# Mutational analysis of an antibody Fv against KhpA

The target is the RNA-binding protein KhpA from an unclassified member of the Elusimicrobiota; the sequence used may represent a single domain.

Target sequence: MKDVLMYIIGSLVENPQAVKVGVAEDGDVVRFKLEVASSDRGKVIGKEGRVVKSIRTVLQTAAARQNKKVYLDID

The site spans a β-sheet surface and an adjoining helix, and mixes small nonpolar residues with charged side chains of both signs. The binder is an antibody Fv with heavy and light variable domains.

Starting design: VH: QVQLVQSGAEVKKTGSSVKVSCKASGYSFANYEFHWVRQAPGQALEWMGHFDLLYDEIKYNDKFKGRVTLTVDRSMSTAYMELSSLRSEDTAMYYCKTTDDKRAYWGQGTMVTVSS VL: DIVMTQSPDSLAVSLGERATINCKSSQSLIWKNFGGNDLTWYQQKPGQPPKLLIYWGSSRASGVPDRFSGSGSGTDFTLTISSLQAEDVAVYYCQNSYFGSFTFGQGTKVEIK

Co-folded model of the target and the binder:
Amino acid sequence: MKDVLMYIIGSLVENPQAVKVGVAEDGDVVRFKLEVASSDRGKVIGKEGRVVKSIRTVLQTAAARQNKKVYLDID
Amino acid sequence: QVQLVQSGAEVKKTGSSVKVSCKASGYSFANYEFHWVRQAPGQALEWMGHFDLLYDEIKYNDKFKGRVTLTVDRSMSTAYMELSSLRSEDTAMYYCKTTDDKRAYWGQGTMVTVSS
Amino acid sequence: DIVMTQSPDSLAVSLGERATINCKSSQSLIWKNFGGNDLTWYQQKPGQPPKLLIYWGSSRASGVPDRFSGSGSGTDFTLTISSLQAEDVAVYYCQNSYFGSFTFGQGTKVEIK
């Protein structure tokens, strides 16, 4: 799941070297914390959060096959 | 500059409800989490719940789950907290705030006094 | 729920001396591969809302003087005021924001001795 997130973010941002992804797992819950360059934040969130909601949906679909729930926070 | 401006002080009777508003200005409202925190006189801060506007998701502190309702009005950039079945123990300063990172902003607080 | 325990409950420190406040969480607040902890320190002066001091365990918020520093990791955290000033008299709170938990410590009152 982290690799999928990194691949998607890498295609959206202009400064991939500033991307950080933290992972925390507790039982059936996986939480990602994402940091991007301030200039790239809008690209990752999108209008009314449409981009980041789509990213979360992709991750949740992948996680559901393993009976896990995914949260994605953008810092 | 982000500002959070809360509604004025309230005096309520036990058994009634109160609804506190928190109007945000200065940023896109939809990119924020809005948390509600209360503080009884001389007591510690107590988290009540949050509304995540990005994901349209709500989480409550289980202590308040049956009595707290969080709502938003996106057109007015305003978050609301309603606390029902008021008790004297609910007398407190009620704050709205954003996230707990470098963009943490707090409202000025709304004093709610509950008497019989 | 993550229980946050501060010590001491109150602290009297001479002007210009070091003040040390401890915060312990019932669970680790660290994020793997990120190096941060979901721990925040707030300052609250009488009659005011809380003010952000430290986020991510050790990152100083904008406009916060260098005498404030956060340290620790996992379950044990420390707020240090290296040289206490008169304007630092306040109640200090730690808060976790880990995995949808948002609990506060009970607060530490700092006074001038």

At the start, the light chain lies over the target strands between Lys20 and Glu35, while CDR-H2 meets the helix at target Val52, Lys53 and Arg56. Numbering runs sequentially along each chain, and binder residues are marked heavy or light. Each mutant is made from, and compared with, the best design so far, called the incumbent. All structures and outcomes are computational predictions, assessed at the interface rather than measured.

## 1. Light D38Y + light F99K

Light Asp38 in CDR-L1 forms a salt bridge with target Lys33, and light Phe99 in CDR-L3 rests on target Ala24, Glu25, Asp26, Val29 and Arg31. The double mutant shows reduced predicted binding and is set aside.

The model cannot place it reliably on the target. Loss of the salt bridge or of the phenyl ring's packing could be responsible, but the two mutations are not separated here.

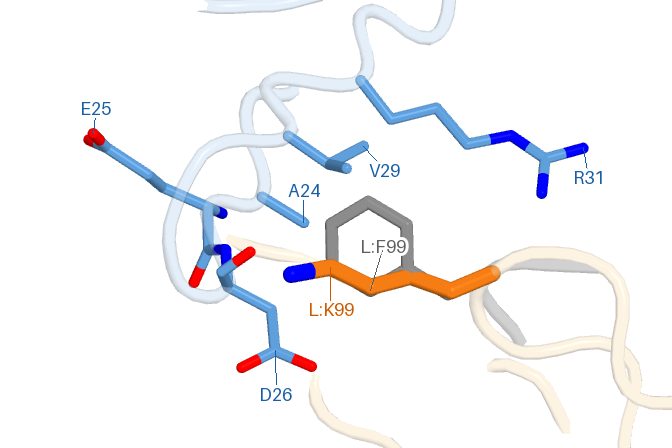
Light F99K is overlaid on the earlier design's pose near target Ala24, Asp26 and Arg31, with the old side chain gray, the new one orange and target residues blue. These views use one predicted model apiece and draw its polar contacts as dashes; the text counts only contacts that most of the models share.

## 2. Light F99Y

This mutation adds a hydroxyl to light Phe99, whose ring covers target Ala24 to Asp26, Val29 and Arg31. The mutant is expected to lose affinity, and the starting design remains the incumbent.

Again no dependable binding geometry emerges. The site may lack room for the hydroxyl, or a partner to compensate for stripping it of water.

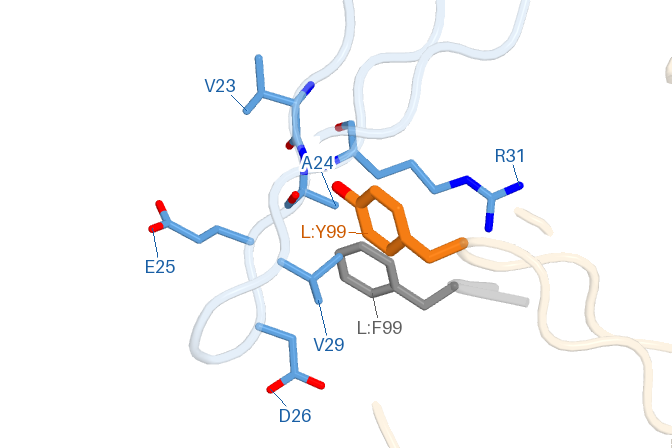
Light F99Y is overlaid on the earlier design's pose beside target Ala24, Glu25, Asp26, Val29 and Arg31.

## 3. Light Y98I + light G100F

In CDR-L3, light Tyr98 lies against target Ala24, and light Gly100 only grazes target Arg31. The pair registers as a predicted improvement, and both mutations are carried forward.

Light Ile98 keeps the Ala24 contact, light Phe100 packs against target Arg31 and Tyr71, and light Ser97 gains a backbone hydrogen bond to Arg31. Heavy Glu33 no longer sits near the like charge of target Asp73, although light Asp38 loses its salt bridge and light Phe99 leaves target Val29. The added aromatic surface plausibly outweighs these losses, but neither mutation can be credited alone.

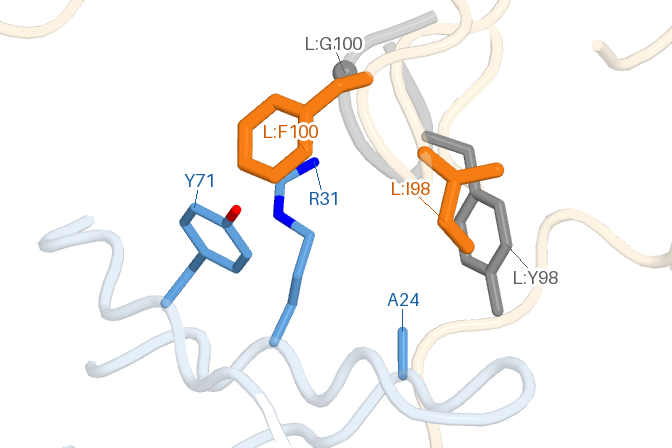
Light Y98I + light G100F are shown with target Ala24, Arg31 and Tyr71.

## 4. Light W31A

Light Trp31 in CDR-L1 spans two target strands, touching Gly22 to Ala24 and Arg31 to Lys33. According to the model, alanine here likely diminishes binding severely, so tryptophan stays.

The mutant has no well-defined placement on the target. The small target residues Gly22 and Ala24 probably leave a shallow bed that a broad indole ring fills and a methyl group cannot.

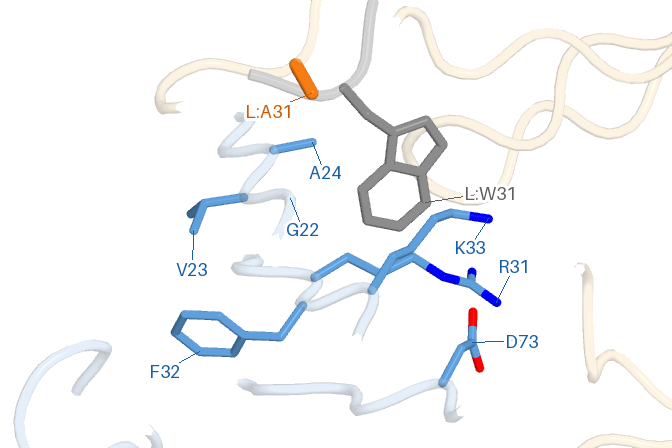
Light W31A is shown with target Gly22 to Ala24 and Arg31 to Lys33.

## 5. Heavy D100K

This mutation reverses the charge of heavy Asp100, a CDR-H3 residue with no persistent target contact. The mutant shows improved computed binding and becomes the incumbent.

Heavy Lys100 makes no stable contact either, so direct interactions do not explain the gain. Longer-range electrostatics or a shift in loop conformation are possibilities.

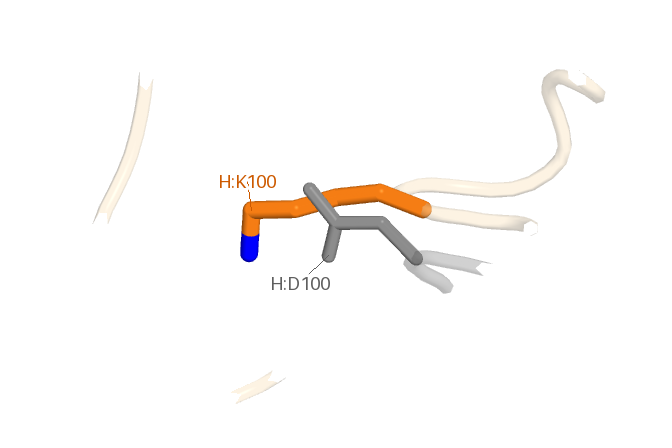
Heavy D100K is shown with no target residue close enough to draw.

## 6. Light F102Y

Light Phe102 in CDR-L3 does not consistently reach the target. With tyrosine in its place, the Fv is expected to keep about the incumbent's affinity, and the mutation is not retained.

Light Tyr102 just brushes target Arg31, apparently too marginal a contact to matter.

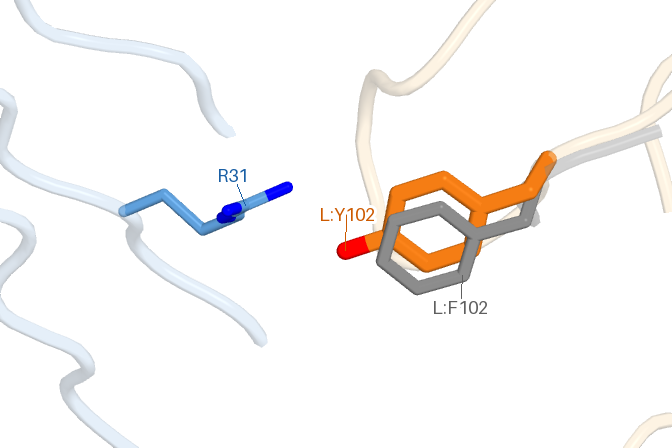
Light F102Y is shown with target Arg31.

## 7. Heavy Y55F + light S97I

Heavy Tyr55 in CDR-H2 packs against target Lys53, Arg56 and Leu72 and hydrogen-bonds to the Leu72 backbone. Light Ser97 makes a backbone hydrogen bond to target Arg31. The pair is a large predicted regression from the incumbent and is discarded.

Heavy Phe55 lies on target Val52, Lys53 and Arg56 but has no hydroxyl to bond with Leu72, whereas light Ile97 preserves its backbone bond. Elsewhere, heavy Lys59 gains a hydrogen bond to target Tyr71, and light Phe34 loses contact with target Asp75. The missing hydroxyl is a plausible cost, though branched isoleucine may also disturb CDR-L3.

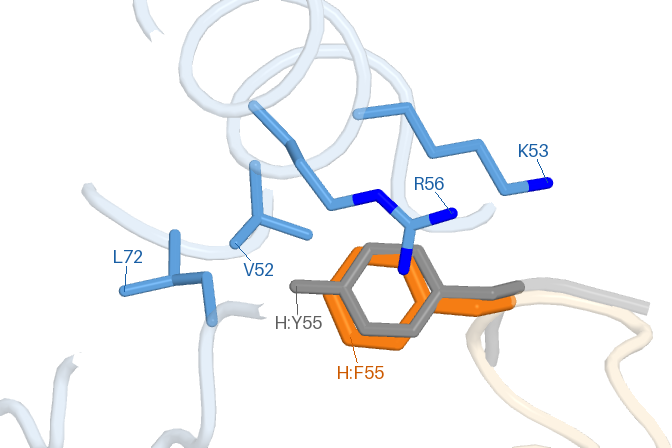
Heavy Y55F is shown with target Val52, Lys53, Arg56 and Leu72.

## 8. Heavy E33K

Heavy Glu33 in CDR-H1 has no lasting target contact in the incumbent. The model suggests that reversing its charge has little effect on binding, and glutamate is kept.

Heavy Lys33 forms a salt bridge with target Asp73 but also approaches the positive target Arg31, while heavy Asp52 comes near Asp73. Attraction and repulsion may roughly cancel on this mixed-charge patch.

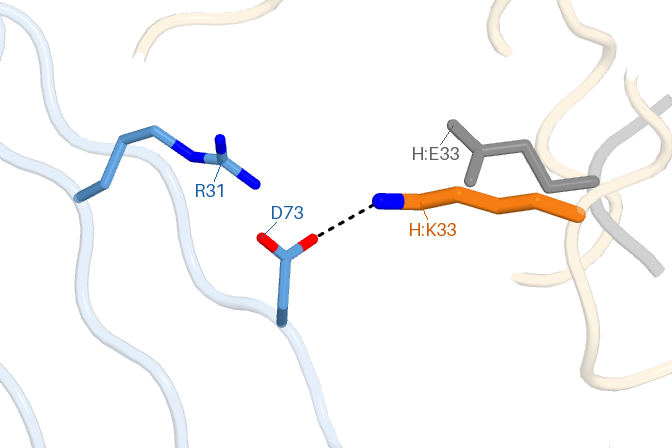
Heavy E33K is shown with target Arg31 and Asp73.

## 9. Light F100P

Light Phe100, introduced in mutant 3, sits against target Arg31 and Tyr71. The proline mutant shows sharply reduced predicted binding and is dropped.

No reliable complex is obtained. Proline removes the aromatic ring and restricts the backbone, so lost packing, a distorted CDR-L3 or both could account for the result.

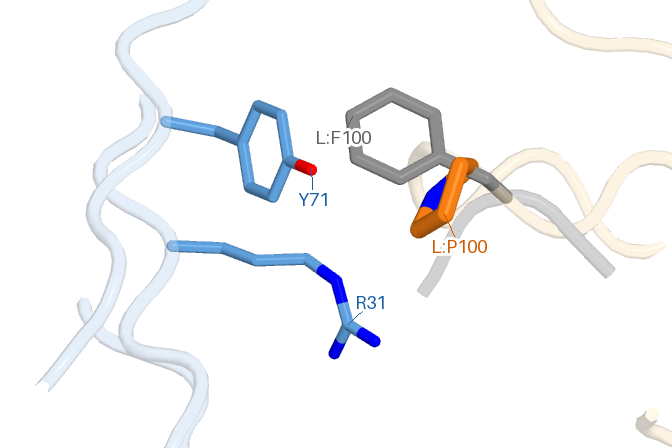
Light F100P is shown with target Arg31 and Tyr71.

## 10. Light F34R

Light Phe34 in CDR-L1 covers target Lys20, Val21, Gly22, Lys33, Glu35 and Asp75. The arginine mutant is predicted to hold roughly the same affinity, leaving the incumbent in place.

Light Arg34 forms a salt bridge with target Glu35 and a backbone-to-backbone hydrogen bond with Val21, but lies against the like-charged Lys20. Heavy Lys102 also pairs with target Glu35, light Asn33 hydrogen-bonds to target Lys2, and heavy Asp52 nears target Asp73. The polar gains seem to balance the lost packing and added repulsion.

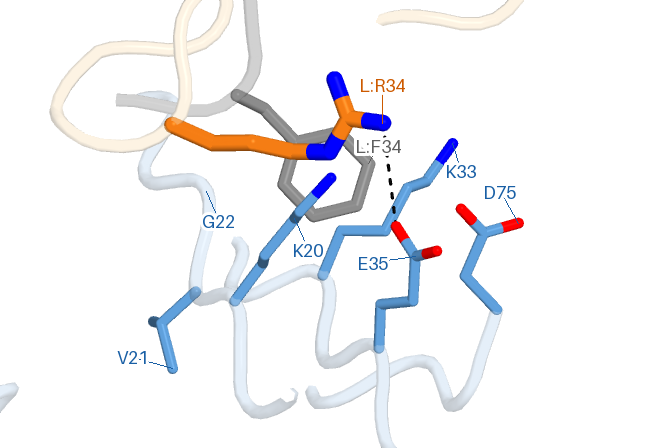
Light F34R is shown with target Lys20, Val21, Lys33 and Glu35.

## 11. Light F34Y

Here light Phe34 gains a hydroxyl on a ring that already borders the acidic target residues Glu35 and Asp75. The computed result is essentially no change from the incumbent, which stands.

Light Tyr34 retains the packing and adds hydrogen bonds to both acids, plus a backbone hydrogen bond to target Lys20. Heavy Lys59 also bonds to target Tyr71. Such bonds may do little more than replace those the same groups make with water.

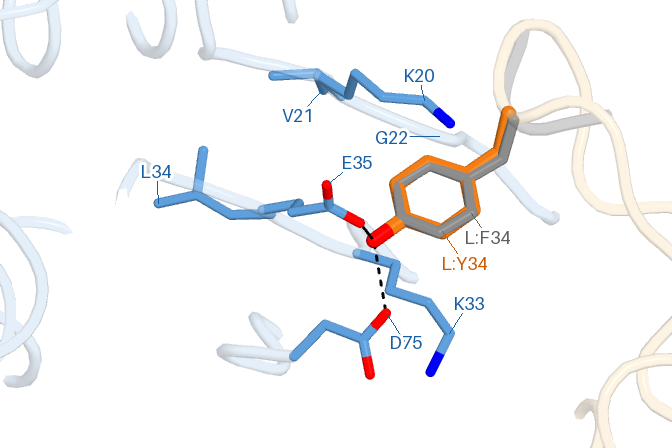
Light F34Y is shown with target Lys20, Lys33, Glu35 and Asp75.

## 12. Light G36K

Light Gly36 in CDR-L1 has no side chain and no regular contact with the target. According to the model, lysine here likely enhances binding, and the mutant becomes the incumbent.

Light Lys36 forms a salt bridge with target Glu35. Heavy Lys59 gains a hydrogen bond to target Tyr71, heavy Asp52 approaches target Asp73, and light Phe34 releases target Asp75. Unlike light F34R, this mutation reaches Glu35 while keeping most of the nearby aromatic packing, which may explain the net benefit.

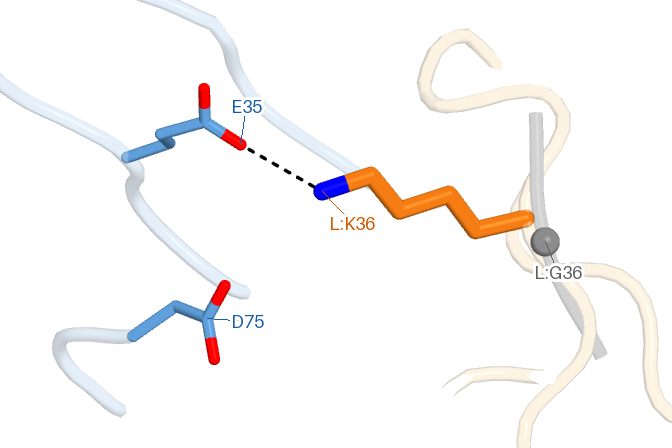
Light G36K is shown with target Glu35 and Asp75.

## 13. Heavy N31W

Heavy Asn31 in CDR-H1 makes no sustained contact with the target. The tryptophan mutant shows essentially unchanged predicted binding and is not adopted.

Heavy Trp31 finds no steady partner either, suggesting that bulk adds little unless it meets the target surface.

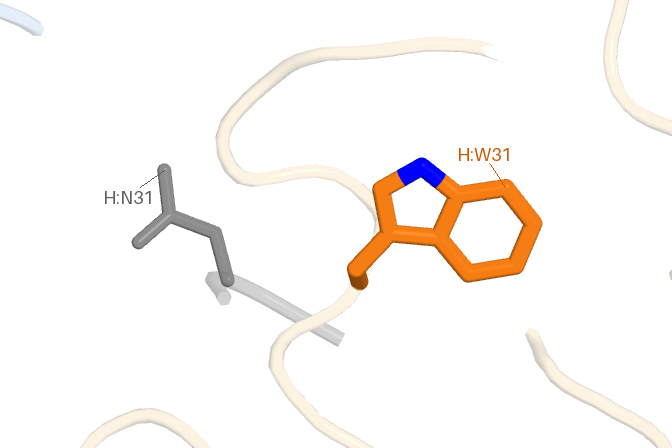
Heavy N31W is shown with the old binder overlaid on the new pose and no target residue near enough to draw.

## 14. Light F34Y

This mutation recurs with light Lys36 now present and light Phe34 touching target Lys20 to Gly22, Lys33 and Glu35. The mutant is expected to keep about the incumbent's affinity, and phenylalanine stays.

Light Tyr34 hydrogen-bonds to target Glu35 and Asp75, gaining packing on Asp75 while giving up Val21. Similar results for phenylalanine, tyrosine and arginine point to a tolerant position.

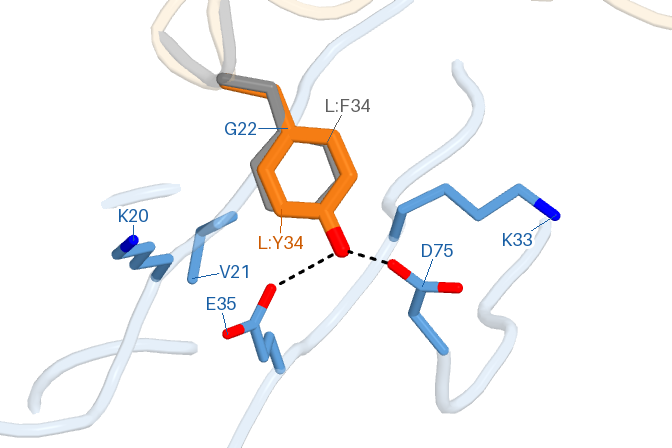
Light F34Y is shown with target Lys20 to Gly22, Lys33, Glu35 and Asp75.

## 15. Heavy Y55A

Heavy Tyr55 links target Lys53 and Arg56 on the helix with Leu72 on the sheet. Its truncation to alanine is a predicted regression, and the incumbent is retained.

Heavy Ala55 touches only target Arg56. Also lost are the backbone hydrogen bond between heavy Leu54 and target Lys53, and the salt bridges from heavy Glu57 to target Arg56 and heavy Lys102 to target Asp75. The tyrosine therefore appears to help seat the heavy chain. The penalty is smaller than in mutant 7, hinting that light S97I contributes there, although the backgrounds differ.

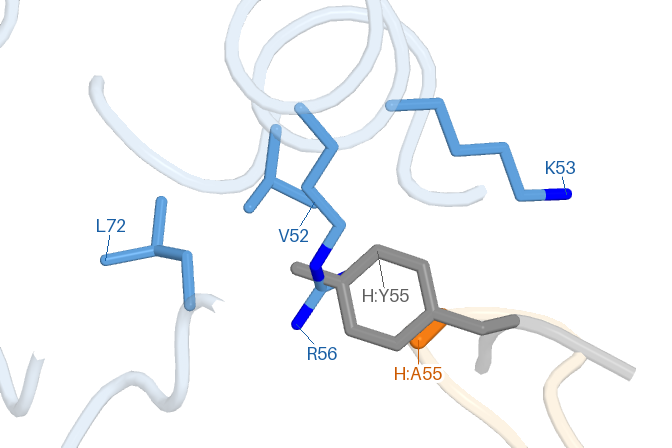
Heavy Y55A is shown with target Val52, Lys53, Arg56 and Leu72.

## 16. Light F99W

In the incumbent, light Phe99 lies along target Ala24, Glu25 and Asp26. The model indicates that tryptophan likely diminishes binding, and it is not kept.

Light Trp99 contacts target Arg31 instead of that strand. Heavy Lys59 loses its hold on target Tyr71, and heavy Lys102 its salt bridge with target Asp75. Together with light F99Y, this suggests a site that fits a plain phenyl ring and accepts larger or more polar groups poorly.

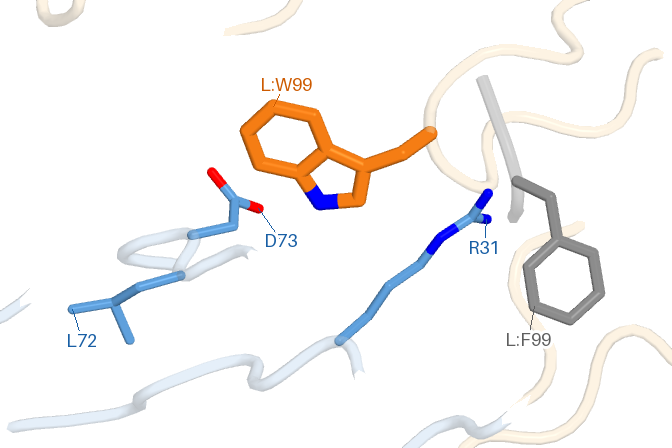
Light F99W is shown near target Arg31, Leu72 and Asp73, with the old binder overlaid on the new pose.

## 17. Light N33Y

Light Asn33 in CDR-L1 makes only glancing contact with target Lys2, Val21 and Val23. The tyrosine mutant shows improved modelled binding and becomes the incumbent.

Light Tyr33 packs against target Lys2 and Val23. Its ring probably spans a gap that asparagine leaves open, meeting the valine and the aliphatic part of the lysine.

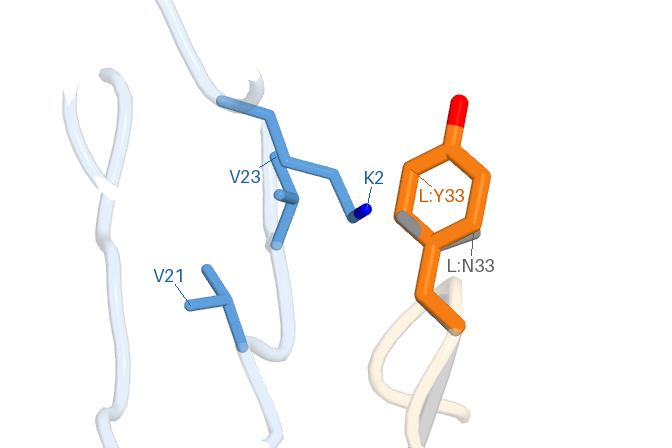
Light N33Y is shown with target Lys2, Val21 and Val23.

## 18. Light W31L

Leucine, a smaller hydrophobic residue, replaces light Trp31 over target Gly22 to Ala24 and Arg31 to Lys33. The mutant is predicted to suffer a large loss of affinity and is rejected.

Light Leu31 reaches only target Lys33, and heavy Lys59 disengages from target Tyr71. Taken with light W31A, this implies that the position depends on the breadth and flatness of the indole, beyond hydrophobicity alone.

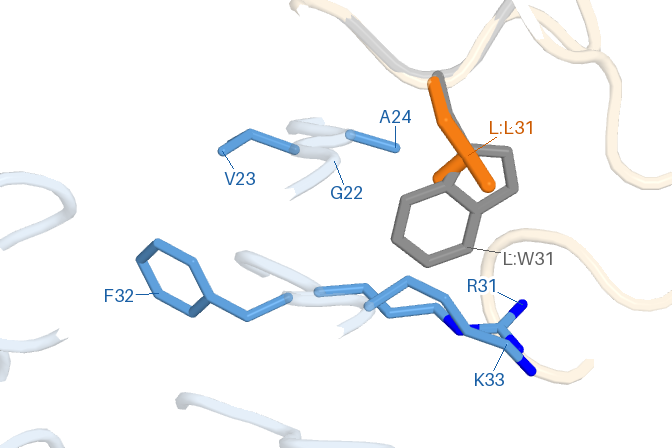
Light W31L is shown with target Gly22 to Ala24 and Arg31 to Lys33.

## Final design

The best design is mutant 17, which carries heavy D100K and light N33Y + G36K + Y98I + G100F. Its predicted binding is far better than that of the starting Fv, and its interface is modelled with confidence.

Final sequence: VH: QVQLVQSGAEVKKTGSSVKVSCKASGYSFANYEFHWVRQAPGQALEWMGHFDLLYDEIKYNDKFKGRVTLTVDRSMSTAYMELSSLRSEDTAMYYCKTTKDKRAYWGQGTMVTVSS VL: DIVMTQSPDSLAVSLGERATINCKSSQSLIWKYFGKNDLTWYQQKPGQPPKLLIYWGSSRASGVPDRFSGSGSGTDFTLTISSLQAEDVAVYYCQNSIFFSFTFGQGTKVEIK

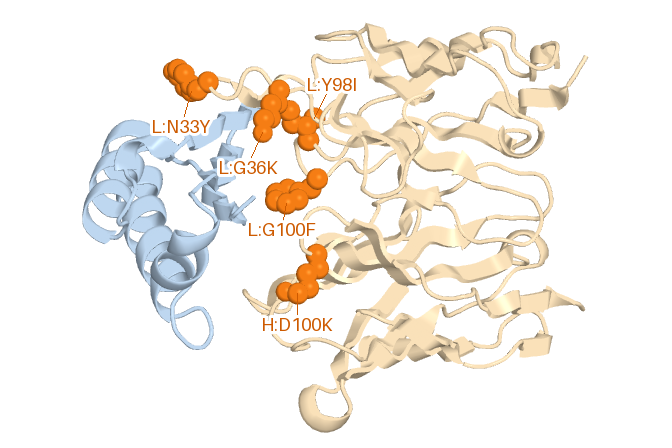
The final complex is shown with the target pale blue, the binder pale orange and the side chains that differ from the start as orange spheres.

## What KhpA wants from a binder

The predictions favor aromatic side chains laid across the target's sheet. The central ones are light Trp31 over the strands bearing Gly22 and Lys33, light Phe99 along Ala24 to Asp26, and light Phe100 against Arg31 and Tyr71. Light Tyr33 extends this surface to target Lys2 and Val23. At the helix, they favor heavy Tyr55, whose ring meets target Lys53 and Arg56 while its hydroxyl bonds to the Leu72 backbone.

Charge appears most useful where it meets a partner without displacing a packing residue, as light Lys36 does with target Glu35. The modelled interface also pairs heavy Glu57 with target Arg56 and heavy Lys102 with target Asp75. Lysine is preferred to aspartate at heavy 100, for reasons the contacts leave open.

The predictions argue against shrinking light Trp31 or heavy Tyr55, enlarging or adding polarity to light Phe99, and placing proline at light 100. They show little return from extra hydrogen bonds at light 34, a salt bridge beside a like charge at heavy 33, or larger side chains at heavy 31 and light 102, which scarcely reach the target.